# Reshaping a minibinder against ribonuclease VapC

Our target is the ribonuclease VapC from Sphingosinicellaceae: MILLDTGVAINLRDQHEPTRQRLRERSSDPRISIITQVELAAGLHRKDADERRAMRLAVLLRGVTVLPFTVAEAAVYARILAVAGFSRRKLLDRLIAATAVANEVPLATVNPDDFADVPDLEIEDWR

And here is our starting design, a 64-residue minibinder: VSSFIDALERLAEFSEYRDVFEPWARAFRREGISPEDAEELLPVLKAILPGNPDPRVRSILDSF

The two are predicted to dock like this:
């Protein structure tokens, strides 16, 4: 099992073929955080007027399992804050990372340096 | 904006959320938070709280 960060999920939504091939080779059961779902939904309100983005998002969401954020994830996130301190810039990424750590799955990302300070996180570099 | 920070402080009174929301509230109280950023973070806040929360937590969320 593998958790996809928002950047990887965006590549899949946008039909980026190298990312789609990488996923086919890696797992039949891709996961995203509920936080990634929130970020993708917020992206529909940018001034793109692209109805295809909404349709592509719907297709993506049928192809992934969305993991909830529970007290277990909150406990992991609190440990990240205790170790690294609060950062508004990393707030969403760290919630996603906490989901990966709590579920004991690796995180696939195109920005592995953004997660380098997260303890106990297994990172798969999908650049 | 100040109502968003007040909500974080109230959520931090619950022991299971204190270590998450107390640092958020402290940082935003010190540095401020724009209305746009508060609006962006509201659905994130709702997503990290349980879907059927303690009635006291739900009351805080409904105050927005």
């Amino acid at each position: 099992m593998i958790l996809l960060d928002t950047g990887v999920a965006i590549n899949l939504r946008d039909q980026h073929e190298p990312t789609r091939q990488r996923l086919r080779e890696r797992s039949s059961d891709p996961r995203i955080s509920i936080i990634t779902q929130v970020e993708l939904a917020a992206g529909l309100h940018r001034k793109d007027a692209d109805e295809r983005r909404a349709m592509r998002l719907a297709v993506l969401l049928r192809g992934v399992t969305v993991l909830p954020f529970t007290v277990a994830e909150a406990a992991v996130y609190a440990r990240i804050l205790a170790v690294a301190g609060f950062s508004r810039r990393k707030l969403l990424d760290r919630l996603i990372a906490a989901t990966a750590v709590a579920n004991e799955v690796p995180l696939a990302t195109v920005n592995p340096d953004d997660f380098a300070d997260v303890p106990d996180l297994e990172i798969e570099d999908w650049r | 904006v100040s109502s968003f920070i007040d909500a974080l402080e109230r959520l931090a009174e619950f022991s299971e959320y204190r270590d998450v929301f107390e640092p958020w509230a402290r940082a935003f109280r010190r540095e401020g938070i724009s209305p746009e950023d508060a609006e962006e973070l509201l659905p994130v806040l709702k997503a990290i709280l349980p879907g059927n929360p303690d009635p006291r937590v739900r009351s805080i969320l409904d105050s927005f």

Every structure and binding effect here, however plausible, is computed rather than measured.

Let's begin with the site, which is mostly helical and hydrophobic. From the binder's second helix, V20 rests on target A74 and Y77, P23 on L81, A27 on F86, and F28 on F86 and R88. Binder W24 hydrogen-bonds to target Y77 and lies against Y77, F86 and L91.

From the binder's third helix, D37 and E40 form salt bridges with target R88, while L41 meets R88 and L91, P43 meets V38, V44 meets L92, and A47 meets I34. In the following loop, binder I48 touches target F69 and L95.

We compare each mutant with the best design so far, our baseline.

## 1. F28L

The F28L mutant is predicted to bind far less avidly than the baseline. Binder F28 lays its ring against target F86 and R88, and with leucine no reliable binding mode emerges. A ring can pair with both an aromatic neighbour and an arginine's flat, charged end, which leucine presumably cannot match. We keep phenylalanine.

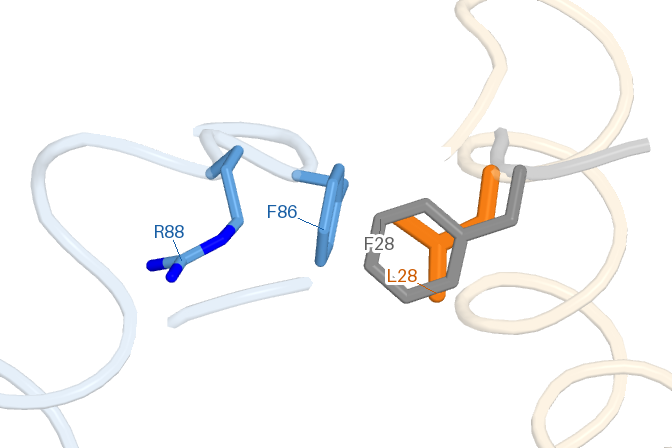
F28L is overlaid on the baseline pose beside target F86 and R88, with the old side chain gray, the new one orange and target residues blue. In every panel, a dashed line is a polar contact in that particular model; only those that persist from model to model count as bonds in the text.

## 2. A47L

Carrying A47L, the modelled complex appears less stable than the baseline. Either side chain touches target I34, but with leucine the binder shifts: its P23 leaves target L81 for A78, and its W24 trades the hydrogen bond to target Y77 for one to the backbone of A74. The extra bulk probably doesn't fit the original arrangement, so alanine stays.

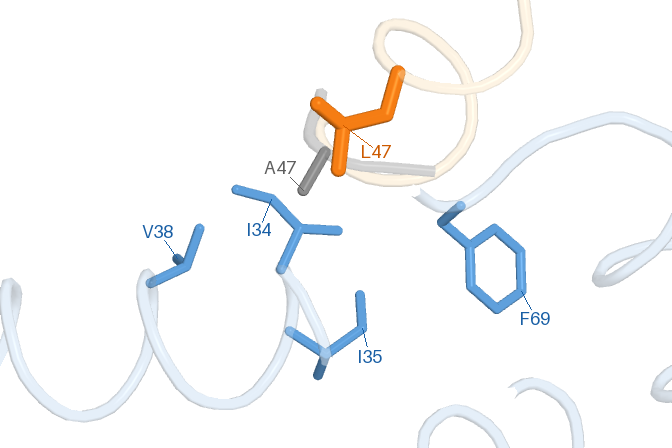
Here is A47L with target I34, I35, V38 and F69.

## 3. S15P, V20I, V44I

When S15P, V20I and V44I enter the baseline, predicted binding is greatly weakened. Binder position 15 has no lasting target contact either way. In a shifted pose, binder I20 touches target A74 and A75, losing Y77, and binder I44 meets I35 and F69 instead of L92. Binder W24 also loses its hydrogen bond to Y77. We can't pin this on one mutation, and none goes forward from this mutant.

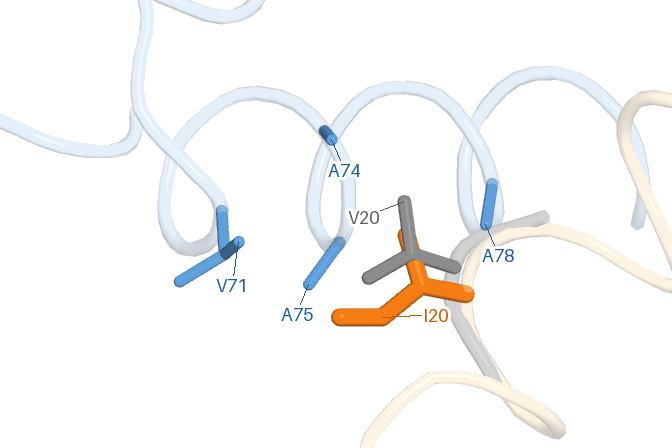
V20I appears with target V71, A74, A75 and A78, the old binder overlaid on the new pose.

## 4. V20A, P23I, A47H, I48G

What V20A, P23I, A47H and I48G produce is much weaker predicted binding. All four positions touch the target in the baseline, and this mutant cannot be placed reliably. It trims hydrophobic side chains facing target Y77 and F69 and adds bulk beside L81 and I34. Either could hurt, and the baseline stands.

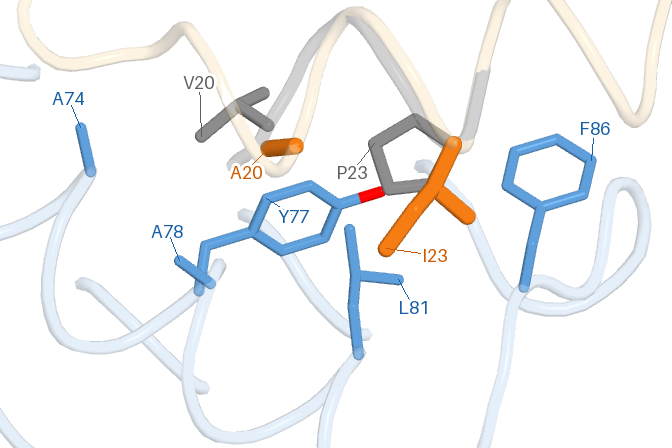
V20A and P23I are overlaid on the baseline pose with target A74, Y77, A78, L81 and F86.

## 5. I48P

Against the target, the I48P form is predicted to perform far worse than the baseline. No convincing complex remains. Proline has less reach than isoleucine and restricts the backbone, so the binder's loop probably can no longer cover target F69 and L95. We keep isoleucine.

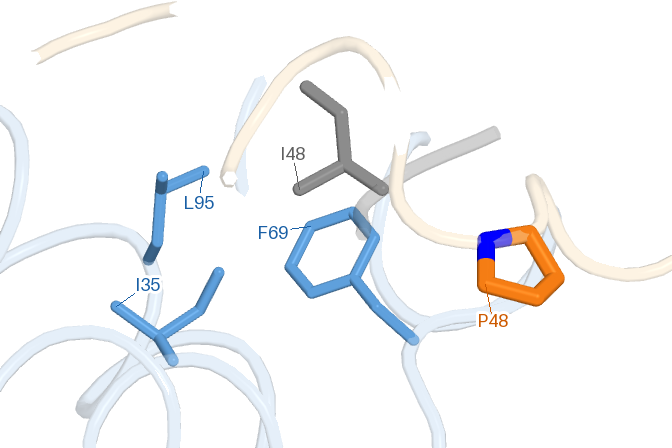
I48P is overlaid on the baseline pose with target I35, F69 and L95.

## 6. D6E

The D6E mutant is expected to bind about as well as the baseline. We are in the binder's first helix, where neither residue steadily touches the target, and the charge is conserved. The baseline stays as it is.

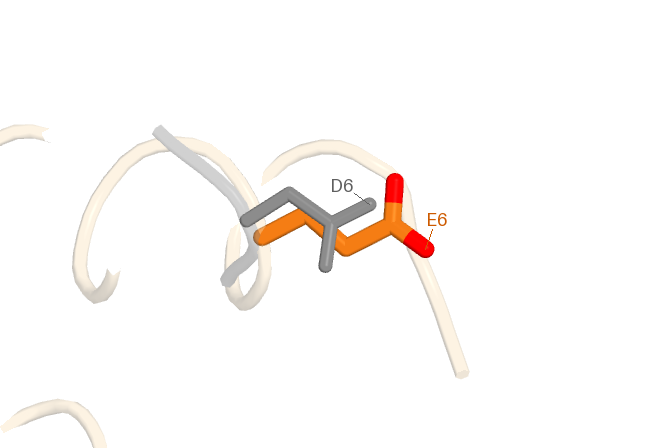
Here is D6E, with no target residue near enough to draw.

## 7. I33L, L41M, P43A

Carrying I33L, L41M and P43A, the modelled complex appears much less stable than the baseline. Binder loop residue 33 gains contact with target F86, but M41 keeps only target L91, and A43 lets go of V38. The binder slides, bringing its Y17 and F21 onto target V71 and A74 and breaking the hydrogen bond from its W24 to Y77. New contacts apparently need not repay lost ones, and we drop the set.

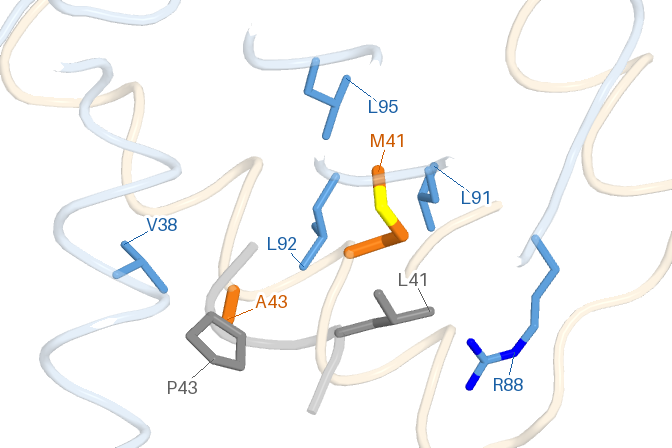
L41M and P43A appear with target V38, R88, L91, L92 and L95.

## 8. V20I, R26E, V44I, S59R

When V20I, R26E, V44I and S59R are introduced, predicted binding improves, and all four join the baseline. Binder I44, one carbon larger than valine, keeps target L92 and also reaches I35 and V38. Binder I20 retains valine's partners, while E26 and R59, in the second and fourth helices, make no lasting contact.

Fuller hydrophobic packing at 44 is a plausible explanation, though it isn't isolated. Notice that mutant 3 carries the same isoleucines, so their company seems to matter.

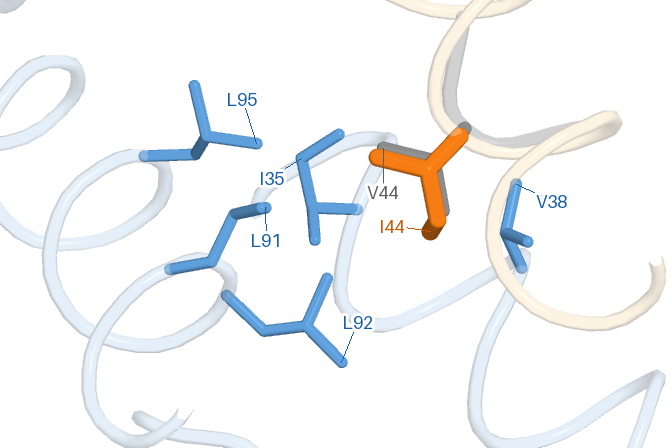
V44I appears with target I35, V38, L91, L92 and L95.

## 9. I20V, L41A, I44V

What I20V, L41A and I44V produce is far weaker predicted binding, with no dependable pose. Both valines work in the starting design, so suspicion falls on L41A: alanine is probably too short to span target R88 and L91. We keep our baseline.

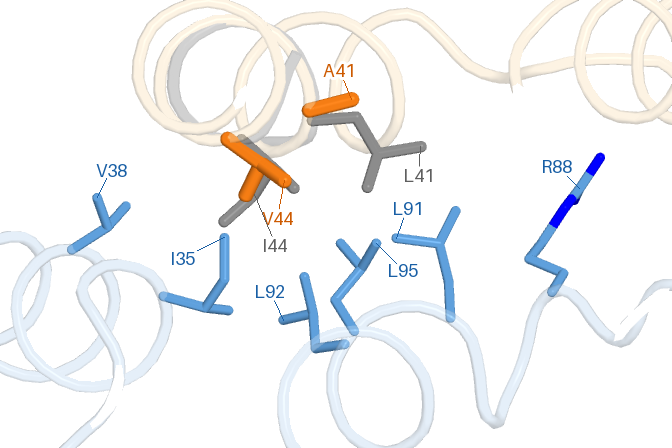
I44V and L41A appear with target I35, V38, R88, L91, L92 and L95.

## 10. D19E, L41I, I44E, I48L

The form with D19E, L41I, I44E and I48L is predicted to perform far worse than the baseline, and we discard it. Binder D19, in the second helix, only grazes target A78 and L81. A likelier culprit is I44E, which would bury a charge among target I35, V38 and L92. Altered branching at binder 41 and 48 may also matter, but we have no trustworthy pose to tell us.

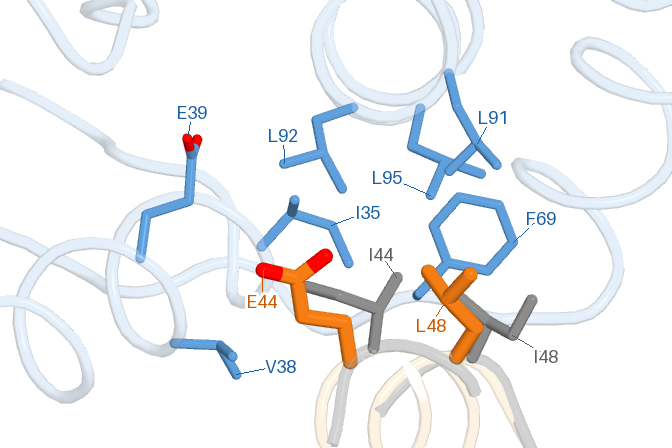
I44E and I48L are overlaid on the baseline pose with target I35, V38, E39, F69, L91, L92 and L95.

## 11. A7N

The A7N mutant is expected to bind more avidly than the baseline, and we carry it forward. Neither alanine nor asparagine at this spot in the binder's first helix steadily touches the target, so the contacts don't explain the gain.

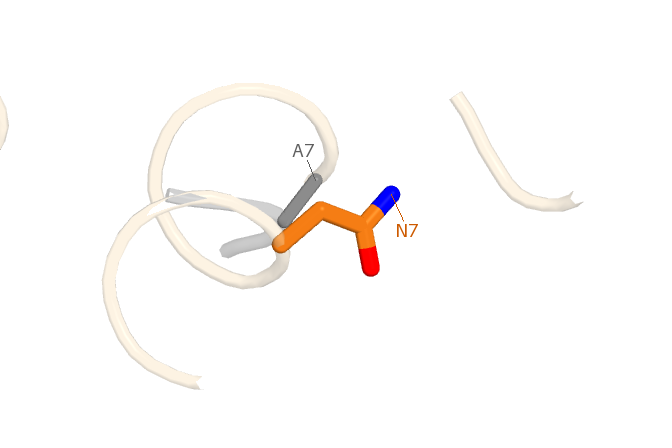
Here is A7N, with no target residue within drawing range.

## 12. P23R, L41F, R59S

Carrying P23R, L41F and R59S, the modelled complex appears far less stable, with no well-defined arrangement. Binder R23 would bring charge to target L81, and F41 a bulky ring where leucine fits against R88 and L91. Either seems a likelier cause than binder position 59, which lies off the interface. The baseline holds.

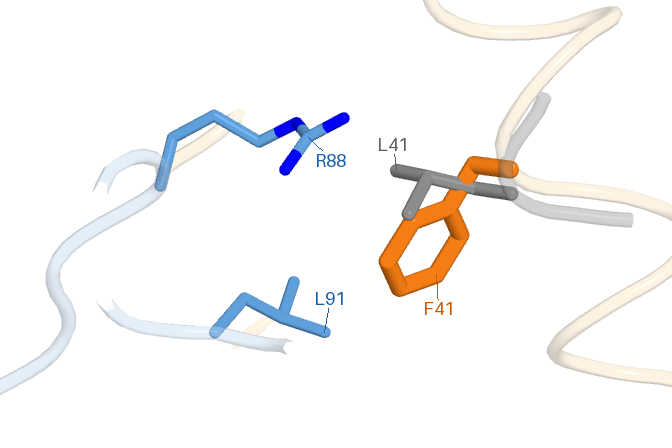
L41F is overlaid on the baseline pose with target R88 and L91.

## 13. S15P, L42A, L45V

When S15P, L42A and L45V are introduced, predicted binding improves, giving us a new baseline. None of these positions holds a target contact before or after. Yet binder L49 now forms a backbone-to-backbone hydrogen bond with target F69 and settles against T70 and V71. Perhaps smaller side chains in the third helix let the following loop move closer, though we can't separate the mutations. And S15P, which we met in mutant 3, is evidently tolerable here.

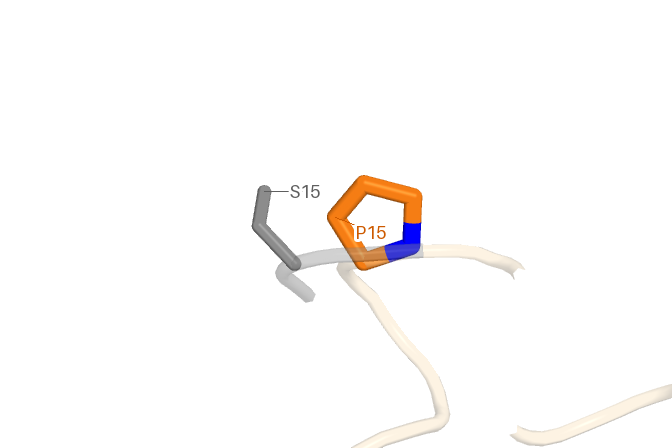
Here is S15P, with no target residue close enough to show.

## 14. D19L, F28Q, L41W, P43W

What D19L, F28Q, L41W and P43W produce is much weaker predicted binding, without a credible pose. The binder loses its ring against target F86 and R88, and the tryptophans may crowd target L91 and V38. The part played by peripheral D19L is unclear. We keep none of them.

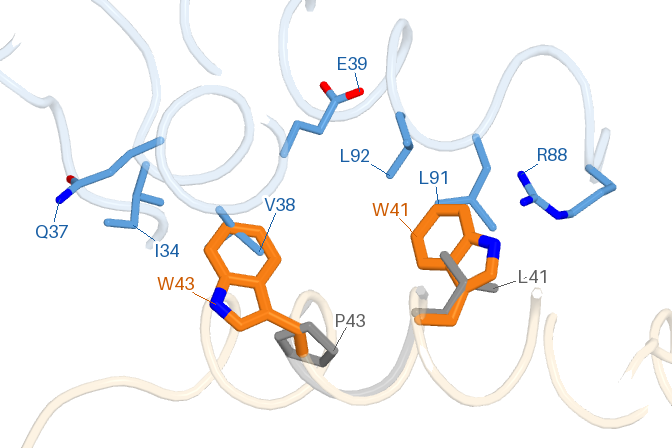
L41W and P43W are overlaid on the baseline pose with target I34, Q37, V38, E39, R88, L91 and L92.

## 15. E40F

Against the target, the E40F form is predicted to perform worse than the baseline. The salt bridge to target R88 gives way to hydrophobic contact with I35 and L92. The binder shifts, and again its W24 loses the hydrogen bond to Y77 and its P23 leaves L81. The glutamate probably helps hold the binder in register, and it stays.

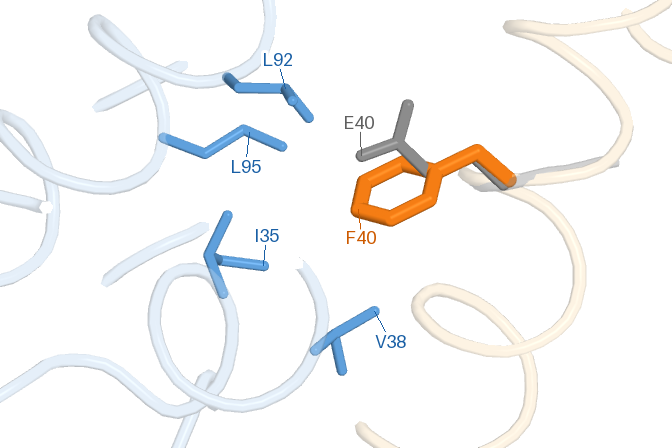
E40F appears with target I35, V38, L92 and L95, the old binder overlaid on the new pose.

## 16. D19E, F28W, D37Y, L49E

The mutant with D19E, F28W, D37Y and L49E is expected to bind far less avidly than the baseline. Binder E49 keeps the backbone hydrogen bond but loses leucine's packing against target T70, V71 and A74. Binder W28 exchanges target F86 for L91, and E19 settles on A78. Binder positions 37 and 40 lose their salt bridges to target R88, although E31 gains one. The losses plausibly add up, and we set this mutant aside.

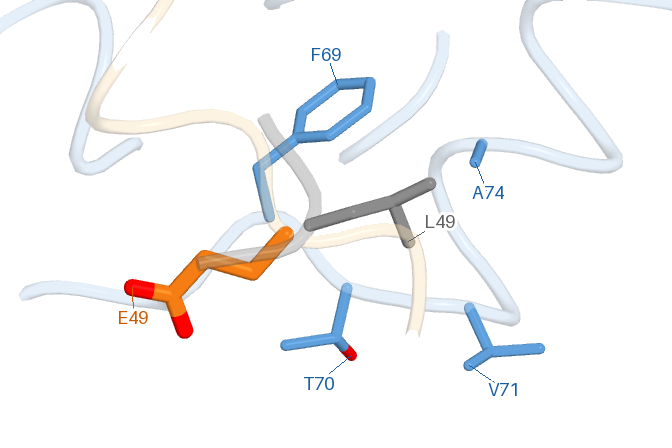
L49E appears with target F69, T70, V71 and A74.

## What this target wants

Our best design is mutant 13, which carries A7N, S15P, V20I, R26E, L42A, V44I, L45V and S59R and is predicted to bind far better than the start: VSSFIDNLERLAEFPEYRDIFEPWAEAFRREGISPEDAEELAPIVKAILPGNPDPRVRRILDSF

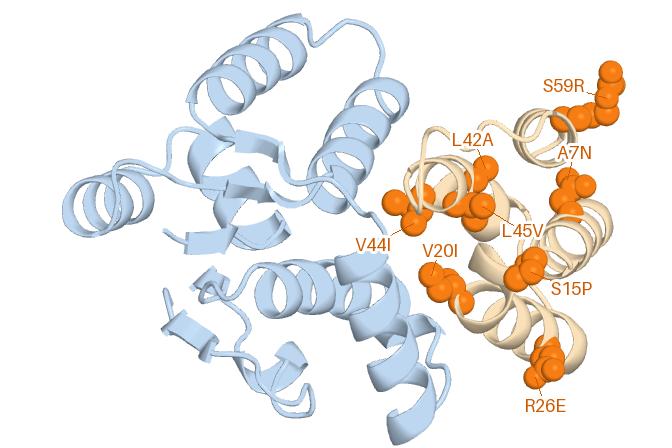
In the whole final complex, the target is pale blue and the binder pale orange, with side chains that differ from the start as orange spheres.

So what do the predictions favor? They favor aromatic binder residues at 24 and 28 against target F86, with W24 hydrogen-bonded to Y77, and acidic residues at 37 and 40 facing target R88. They favor well-fitted aliphatic side chains: binder I20 on target A74 and Y77, L41 on R88 and L91, I44 among I35, V38 and L92, and I48 on F69 and L95. Binder L49 extends the interface with both backbone and side chain, while positions 23, 27, 43 and 47 stay compact.

The single mutations argue against leucine at binder 28 or 47, proline at 48 and phenylalanine at 40. Less directly, the combined ones warn against replacing L41 or putting a charge at 44. Be wary, too, of contacts gained by sliding the binder: every shifted pose here loses the hydrogen bond to target Y77 and is predicted to bind more weakly.